A nanobody against a YCII-related protein from Deminuibacter soli

The surface covered by this nanobody was a helical stretch of a YCII-related domain-containing protein from Deminuibacter soli, together with a neighboring strand and loop. All structures and binding outcomes described here were computed rather than measured. Residues are numbered sequentially along each chain, without an antibody numbering scheme.

Target sequence: MGQFGCNLQVKSAIMFLLELTYKVSQAEVDERMPAHAAYLNASHDRGEVIFAGYKSPRTGGLIVANFNDKTAVECFVHKDPFYLGHVADYRIVEFSPQLGKELFGAAVQA

Starting nanobody: EVQLVESGGGLVQAGGSLRLSCVASGIISRNNLMAWYRQPPGNERDWVATIFIREITDADSVKGRFTVSRDNAKNTLYLQMNSLEPEDTATYYCWDFLRGIWGQGTLVTVSS

Folding the sequences together gives this model.
Amino acid sequence: MGQFGCNLQVKSAIMFLLELTYKVSQAEVDERMPAHAAYLNASHDRGEVIFAGYKSPRTGGLIVANFNDKTAVECFVHKDPFYLGHVADYRIVEFSPQLGKELFGAAVQA
Amino acid sequence: EVQLVESGGGLVQAGGSLRLSCVASGIISRNNLMAWYRQPPGNERDWVATIFIREITDADSVKGRFTVSRDNAKNTLYLQMNSLEPEDTATYYCWDFLRGIWGQGTLVTVSS
């Protein structure tokens, strides 16, 4: 696992919704997808990315992530191969989970 | 543990057909995004085609010649390859987007 100076793996009551919107053809997205998927899976293994999925139609994706603050999530976004390769734009929305927060385990507390 | 095993490769003459299979040891749900890639000898791995739910996208180099499908009951992803050309010679890999895992590959050799 590589060194991530952006995240100390501190859990918080704040979470982030990340919306990706593809800037390139679906073919170019899929050519570059393995690097992006590896990045997301590594983050998921660390407990940062909680779940992710694709918009319908597949014009982009949505990620729900557990980071301490906006600086940490921006660092995560800026290291994503899709961001670095100009494959997708990110929109970041900070939110506080209320209904259903028990689904994220004990780490998400009021 | 999830594993992907490709099969169906072999030697075929140009203009011929092959059907590749990729069997997963886990459940391939209809929401799972899976894809085929290929690695020509001495070259990098190239994208071939992707299936998500029922949506298929494919590379221009194979458009109209290759068809991706899956059978969720058999946990199997298929690649039907028609009108094969020598440039299609490569090791073909199945890939699971959600888990980021690769199969071991199956070699396709297309002779002129």

The target's helical stretch ran from Q26 to N41, with acidic D30 and E31 followed by nonpolar M33, P34, A37 and A38. Its strand contributed Y54 and its loop R58. The binder met this surface with all three CDR loops and the framework residues Y37, W47 and W102. Each round mutated the best design so far, called the reference.

As a result of F52L/E55R/T57A, all in CDR2, much of the predicted affinity was lost in round 1. Binder F52 had rested against target Y54 and R58, while T57 had touched Q26 and hydrogen-bonded to D30. The variant had no reliable pose. Alanine cannot make that hydrogen bond, and arginine at 55 may have been repelled by target R58.

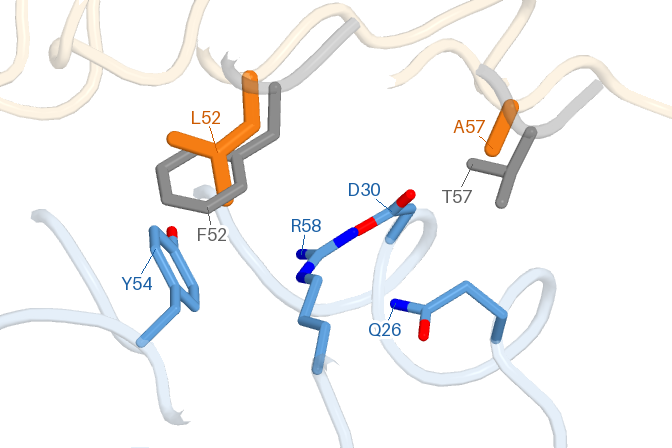
F52L and T57A beside target Q26, D30, Y54 and R58, with old side chains gray, new ones orange and target residues blue. Here and below, any dashes link polar atoms that lie close in one sampled model; the text follows the consensus of the predictions, so the two can differ.

Round 2 placed F52L/E55D/G100A on the binder, and predicted binding rose. Binder L52 kept target Y54 but let go of R58, and D55 made no lasting contact. In CDR3, G100 had only grazed target N41, whereas alanine settled against A37 and A38, and the backbone of binder R99 gained a hydrogen bond to N41. A methyl group plausibly suited this patch of small side chains, although no mutation was tested alone. The variant became the reference.

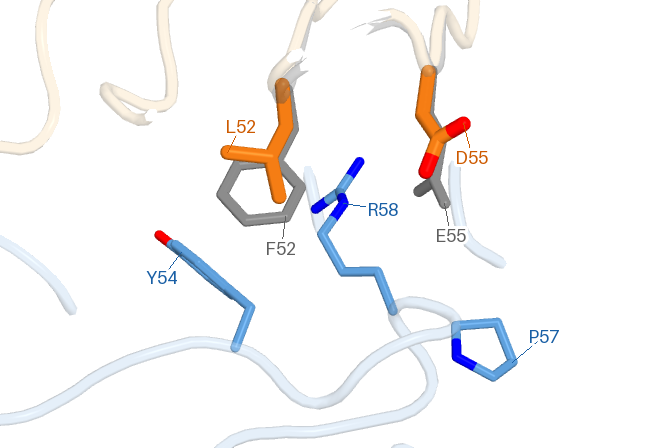
F52L and E55D near target Y54, P57 and R58.

The L33V/R99L/A100E variant of round 3 was expected to lose much of its affinity, and no dependable complex emerged. Binder L33, in CDR1, had leaned on target Y54 and R58, which a shorter valine might not reach. Glutamate also brought a charge to the nonpolar patch at target A37 and A38.

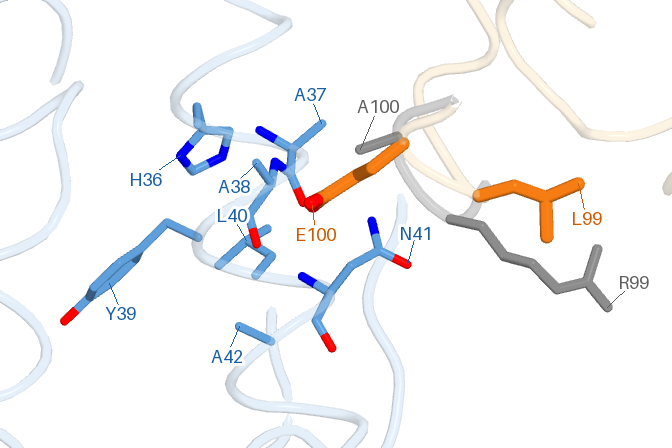
A100E and R99L, overlaid on the reference pose, along target H36 to A42.

In round 4, the binder bearing L33M/T50R/F97H was predicted to stick far worse than the reference. Binder T50 had hydrogen-bonded to target D30. Arginine formed a salt bridge there instead, but also came near the positive R58, and binder T57 lost Q26 and D30. The new methionine traded target Y54 and R58 for M33. Binder F97 had touched target M33, A37 and Y54 and bonded to N41 through its backbone, whereas histidine kept only M33. The salt bridge apparently could not repay these losses.

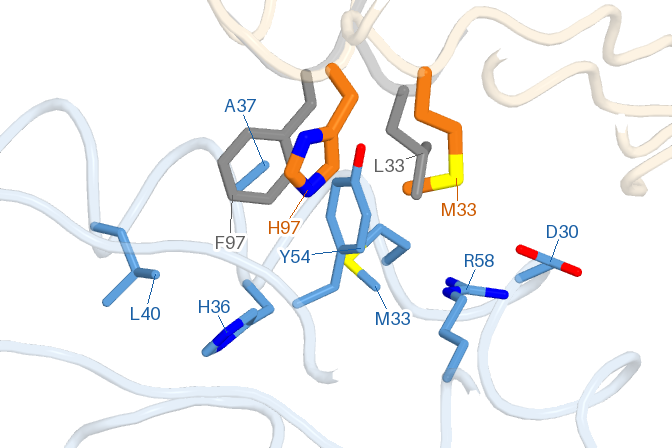
F97H and L33M among target D30, M33, A37, Y54 and R58.

After L33S/L98V in round 5, the binder likely bound much more loosely in the model. Serine exchanged leucine's packing on target Y54 and R58 for a hydrogen bond to Y54. Binder V98 gained a backbone bond to target N41, but F97 lost its own, along with its contact with A37, and T57 lost its bond to D30. Nonpolar bulk at 33 may have been worth more than a polar link.

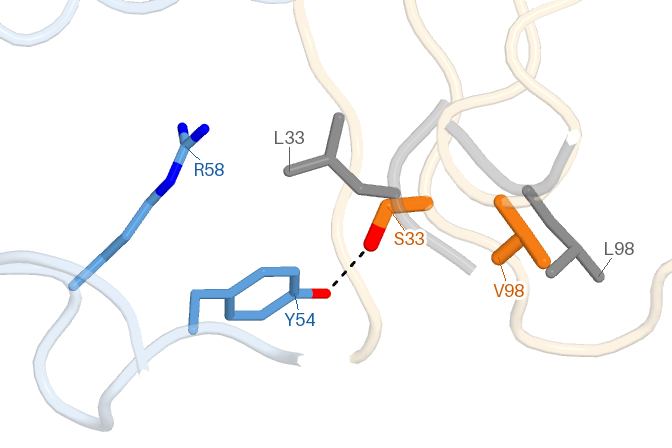
L33S and L98V, with target Y54 and R58.

As a result of L33Y/A100L in round 6, computed affinity fell steeply. Both side chains reached more of the target: tyrosine added M33 and a hydrogen bond to D30, and leucine added N41. Yet the backbones of binder F97 and R99 both lost their bonds to N41, suggesting that the extra bulk displaced CDR3.

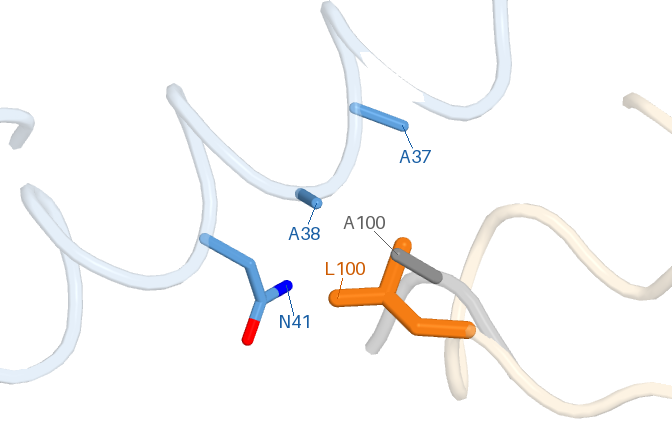
A100L against target A37, A38 and N41.

With T50P/T57G/F97V on the binder in round 7, predicted binding dropped far below the reference, and the pose was uncertain. The mutations removed both threonine hydroxyls that had bonded to target D30, as well as the ring spanning M33, A37 and Y54. Proline may also have distorted the binder's backbone.

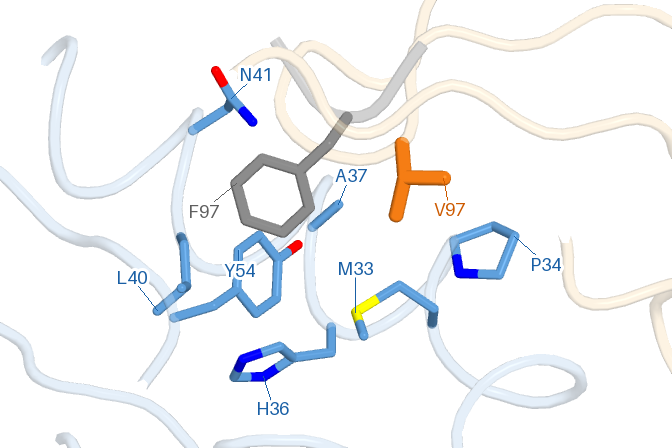
F97V, overlaid on the reference pose, near target M33, A37, N41 and Y54.

The L52V/F97Y variant of round 8 was predicted to lose affinity. Valine still touched target Y54. Tyrosine kept M33 and A37 but lost Y54 and the backbone bond to N41, and binder R99 lost its N41 bond too. The added hydroxyl may have shifted the loop.

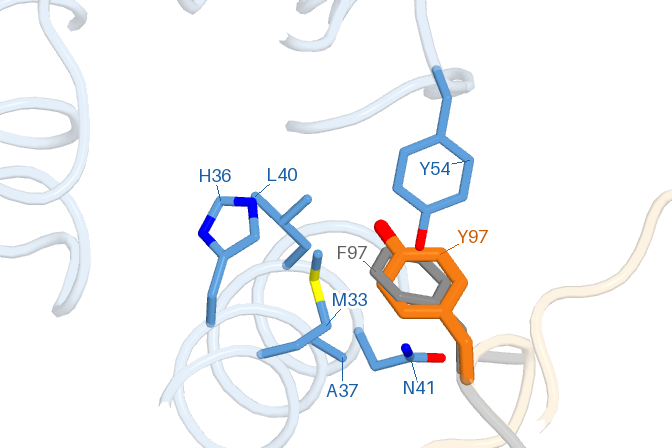
F97Y near target M33, A37, N41 and Y54.

The binder bearing T50Y/F97Y/A100H in round 9 was modelled to stick far worse, with no trustworthy pose. Rings replaced the small residues facing target D30 and the A37 and A38 patch, so crowding was a plausible cause.

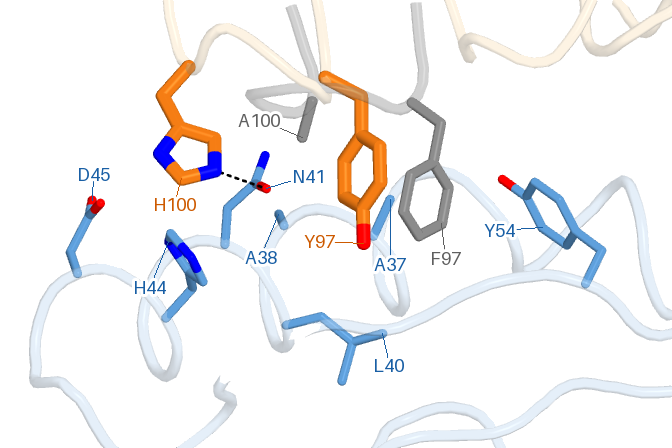
F97Y and A100H near target A37, A38, N41 and Y54.

After L52F/A100N in round 10, the binder was expected to bind more loosely. The restored phenylalanine regained target R58, but asparagine kept only A38 of the alanine pair. Elsewhere, binder T50 lost its hydrogen bond to target D30, and W47 its backbone bond to E31. These losses seemingly outweighed both the regained contact and the relief of a like-charge approach between binder D46 and target E31.

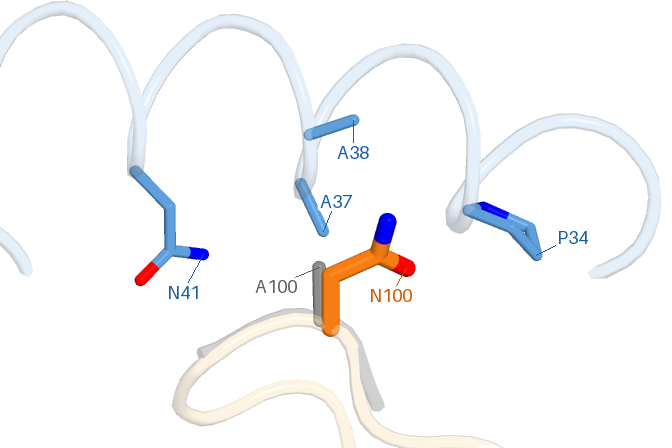
A100N beside target P34, A37, A38 and N41.

As a result of T50N/T57I/F97I in round 11, predicted affinity fell sharply, and the binder could not be placed reliably. Isoleucine at 57 could not hydrogen-bond to target D30, and asparagine at 50 may have lacked the geometry to do so. The branched side chain at 97 may also have fitted poorly between target M33 and Y54.

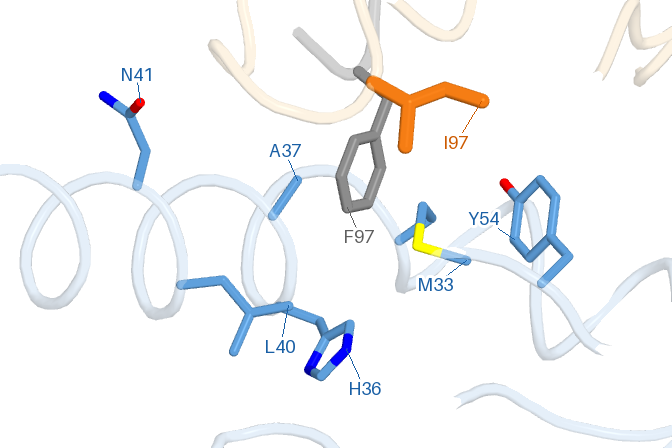
F97I near target M33, A37, N41 and Y54.

Round 12 put R30E/F97D/L98R on the binder, and computed binding went up. Aspartate at 97 still touched target M33 and now hydrogen-bonded to Y54, whose hydroxyl is a natural partner for a carboxylate. The backbone of binder R98 bonded to target N41 as those of 97 and 99 let go, and A100 also reached N41, while W95 left M33. Binder position 30 made no lasting contact before or after. The Y54 bond was a plausible, though unisolated, source of the gain, and this variant became the reference.

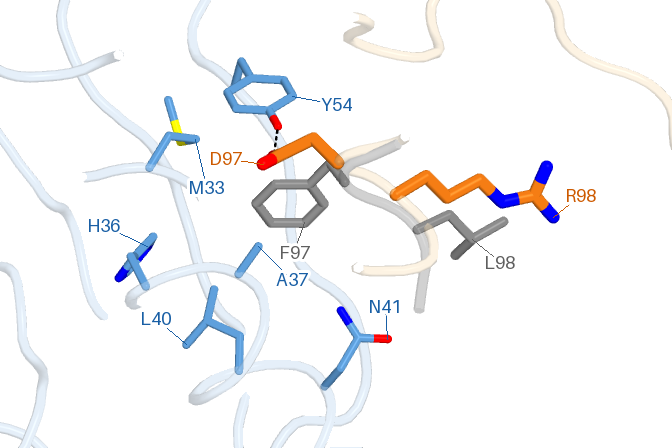
F97D and L98R near target M33, A37, N41 and Y54.

The R54D/T57S variant of round 13 was predicted to gain affinity. Binder position 54 stayed off the target, and serine only brushed Q26, D30 and R58, giving up threonine's bond to D30. However, binder D55 now formed a salt bridge with target R58. Replacing an arginine with an acid may have made CDR2 more welcoming to that positive charge. Both mutations were carried forward in the new reference.

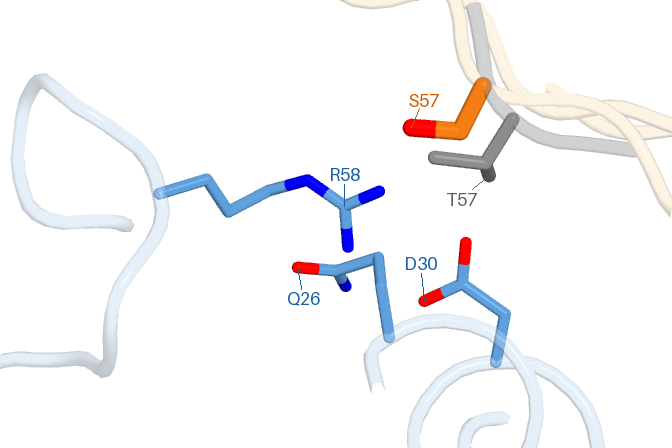
T57S beside target Q26, D30 and R58.

The binder bearing L33N/S57K/D97G in round 14 was expected to stick worse than the reference. Asparagine hydrogen-bonded to target Y54 but abandoned leucine's contacts with M33 and R58, and glycine gave up aspartate's hold on M33 and Y54. Lysine reached target Q26, while binder T50 lost its bond to D30. Polar contact from position 33 again seemed a poor substitute for packing.

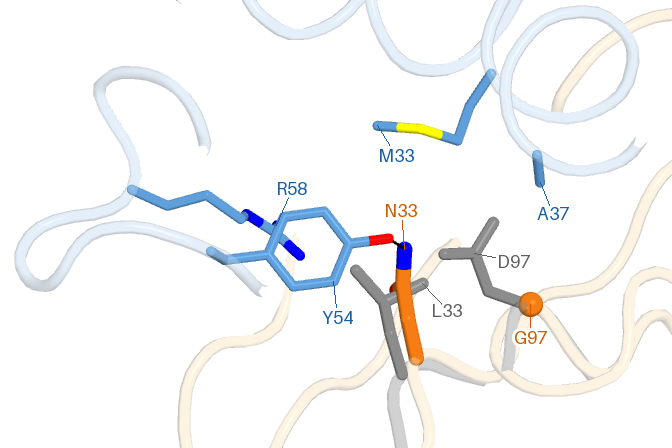
L33N and D97G near target M33, A37, Y54 and R58.

After D97V/R99T/A100E in round 15, the modelled binder likely bound far more loosely. Valine touched target Y54 without a hydrogen bond, and position 99 still only grazed N41. Glutamate left target A37 and approached D45, where repulsion was likely. The salt bridge from binder D55 to target R58 also disappeared.

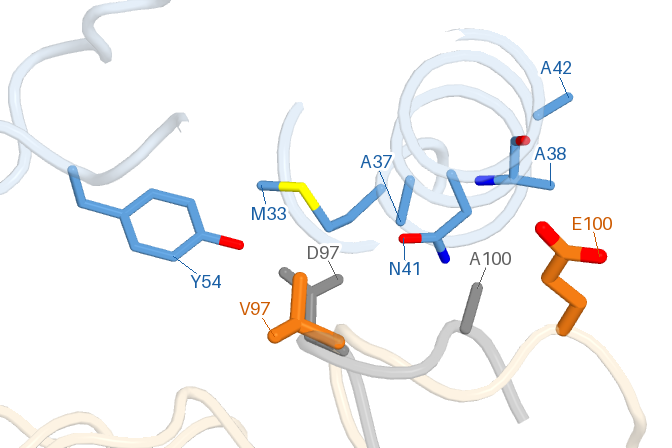
D97V and A100E near target M33, A37, N41 and Y54.

As a result of L33F/S57I in round 16, much of the computed affinity was lost, and no credible pose remained. Phenylalanine may have overfilled leucine's place among target M33, Y54 and R58, while isoleucine put nonpolar bulk beside Q26 and D30.

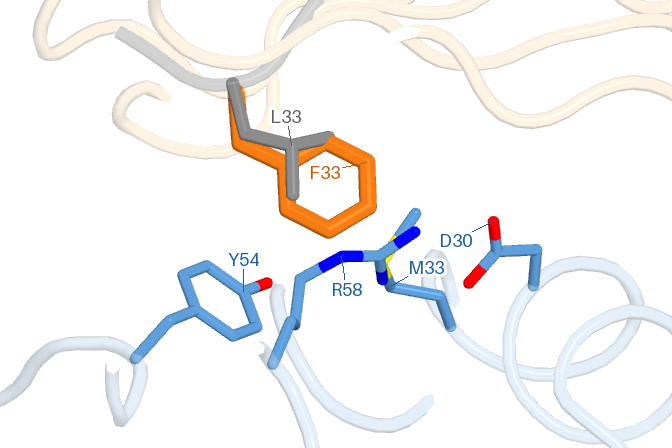
L33F, overlaid on the reference pose, among target D30, M33, Y54 and R58.

The best design overall came from round 13 and carried R30E/F52L/R54D/E55D/T57S/F97D/L98R/G100A. It had a confidently modelled interface and was predicted to bind far better than the starting nanobody.

Final nanobody: EVQLVESGGGLVQAGGSLRLSCVASGIISENNLMAWYRQPPGNERDWVATILIDDISDADSVKGRFTVSRDNAKNTLYLQMNSLEPEDTATYYCWDDRRAIWGQGTLVTVSS

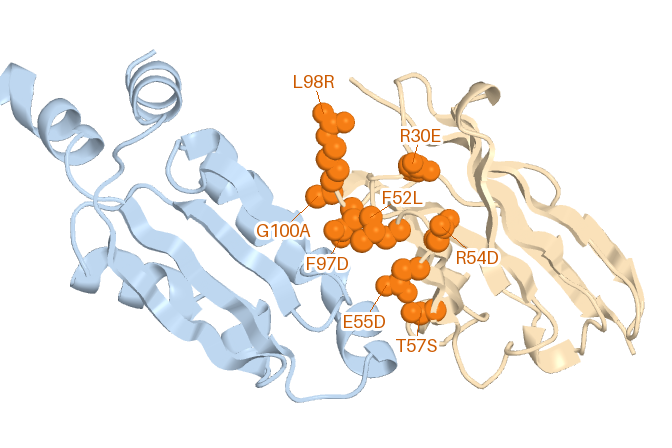
The whole final complex, with the target pale blue, the binder pale orange and side chains that differ from the start as orange spheres.

For this target, the predictions favored a binder with leucine at 33 against target M33, Y54 and R58, and threonine at 50 bonding to D30. Every variant that replaced either fared worse, though always with other mutations present. They also favored leucine at 52 and aspartate at 97 on target Y54, an acidic CDR2 with D55 facing R58, a small hydroxyl side chain at 57, and alanine at 100 beside A37, with a CDR3 backbone bond to N41. Binder Y37, W47, W95 and W102 covered the helix from target A27 to A37, but were never varied. The predictions disfavored larger or charged residues at 50 and 100, β-branched residues at 97, and probably positive charge near target R58. Added contacts were of little value when existing hydrogen bonds to target D30 or N41 were lost with nothing comparable in return.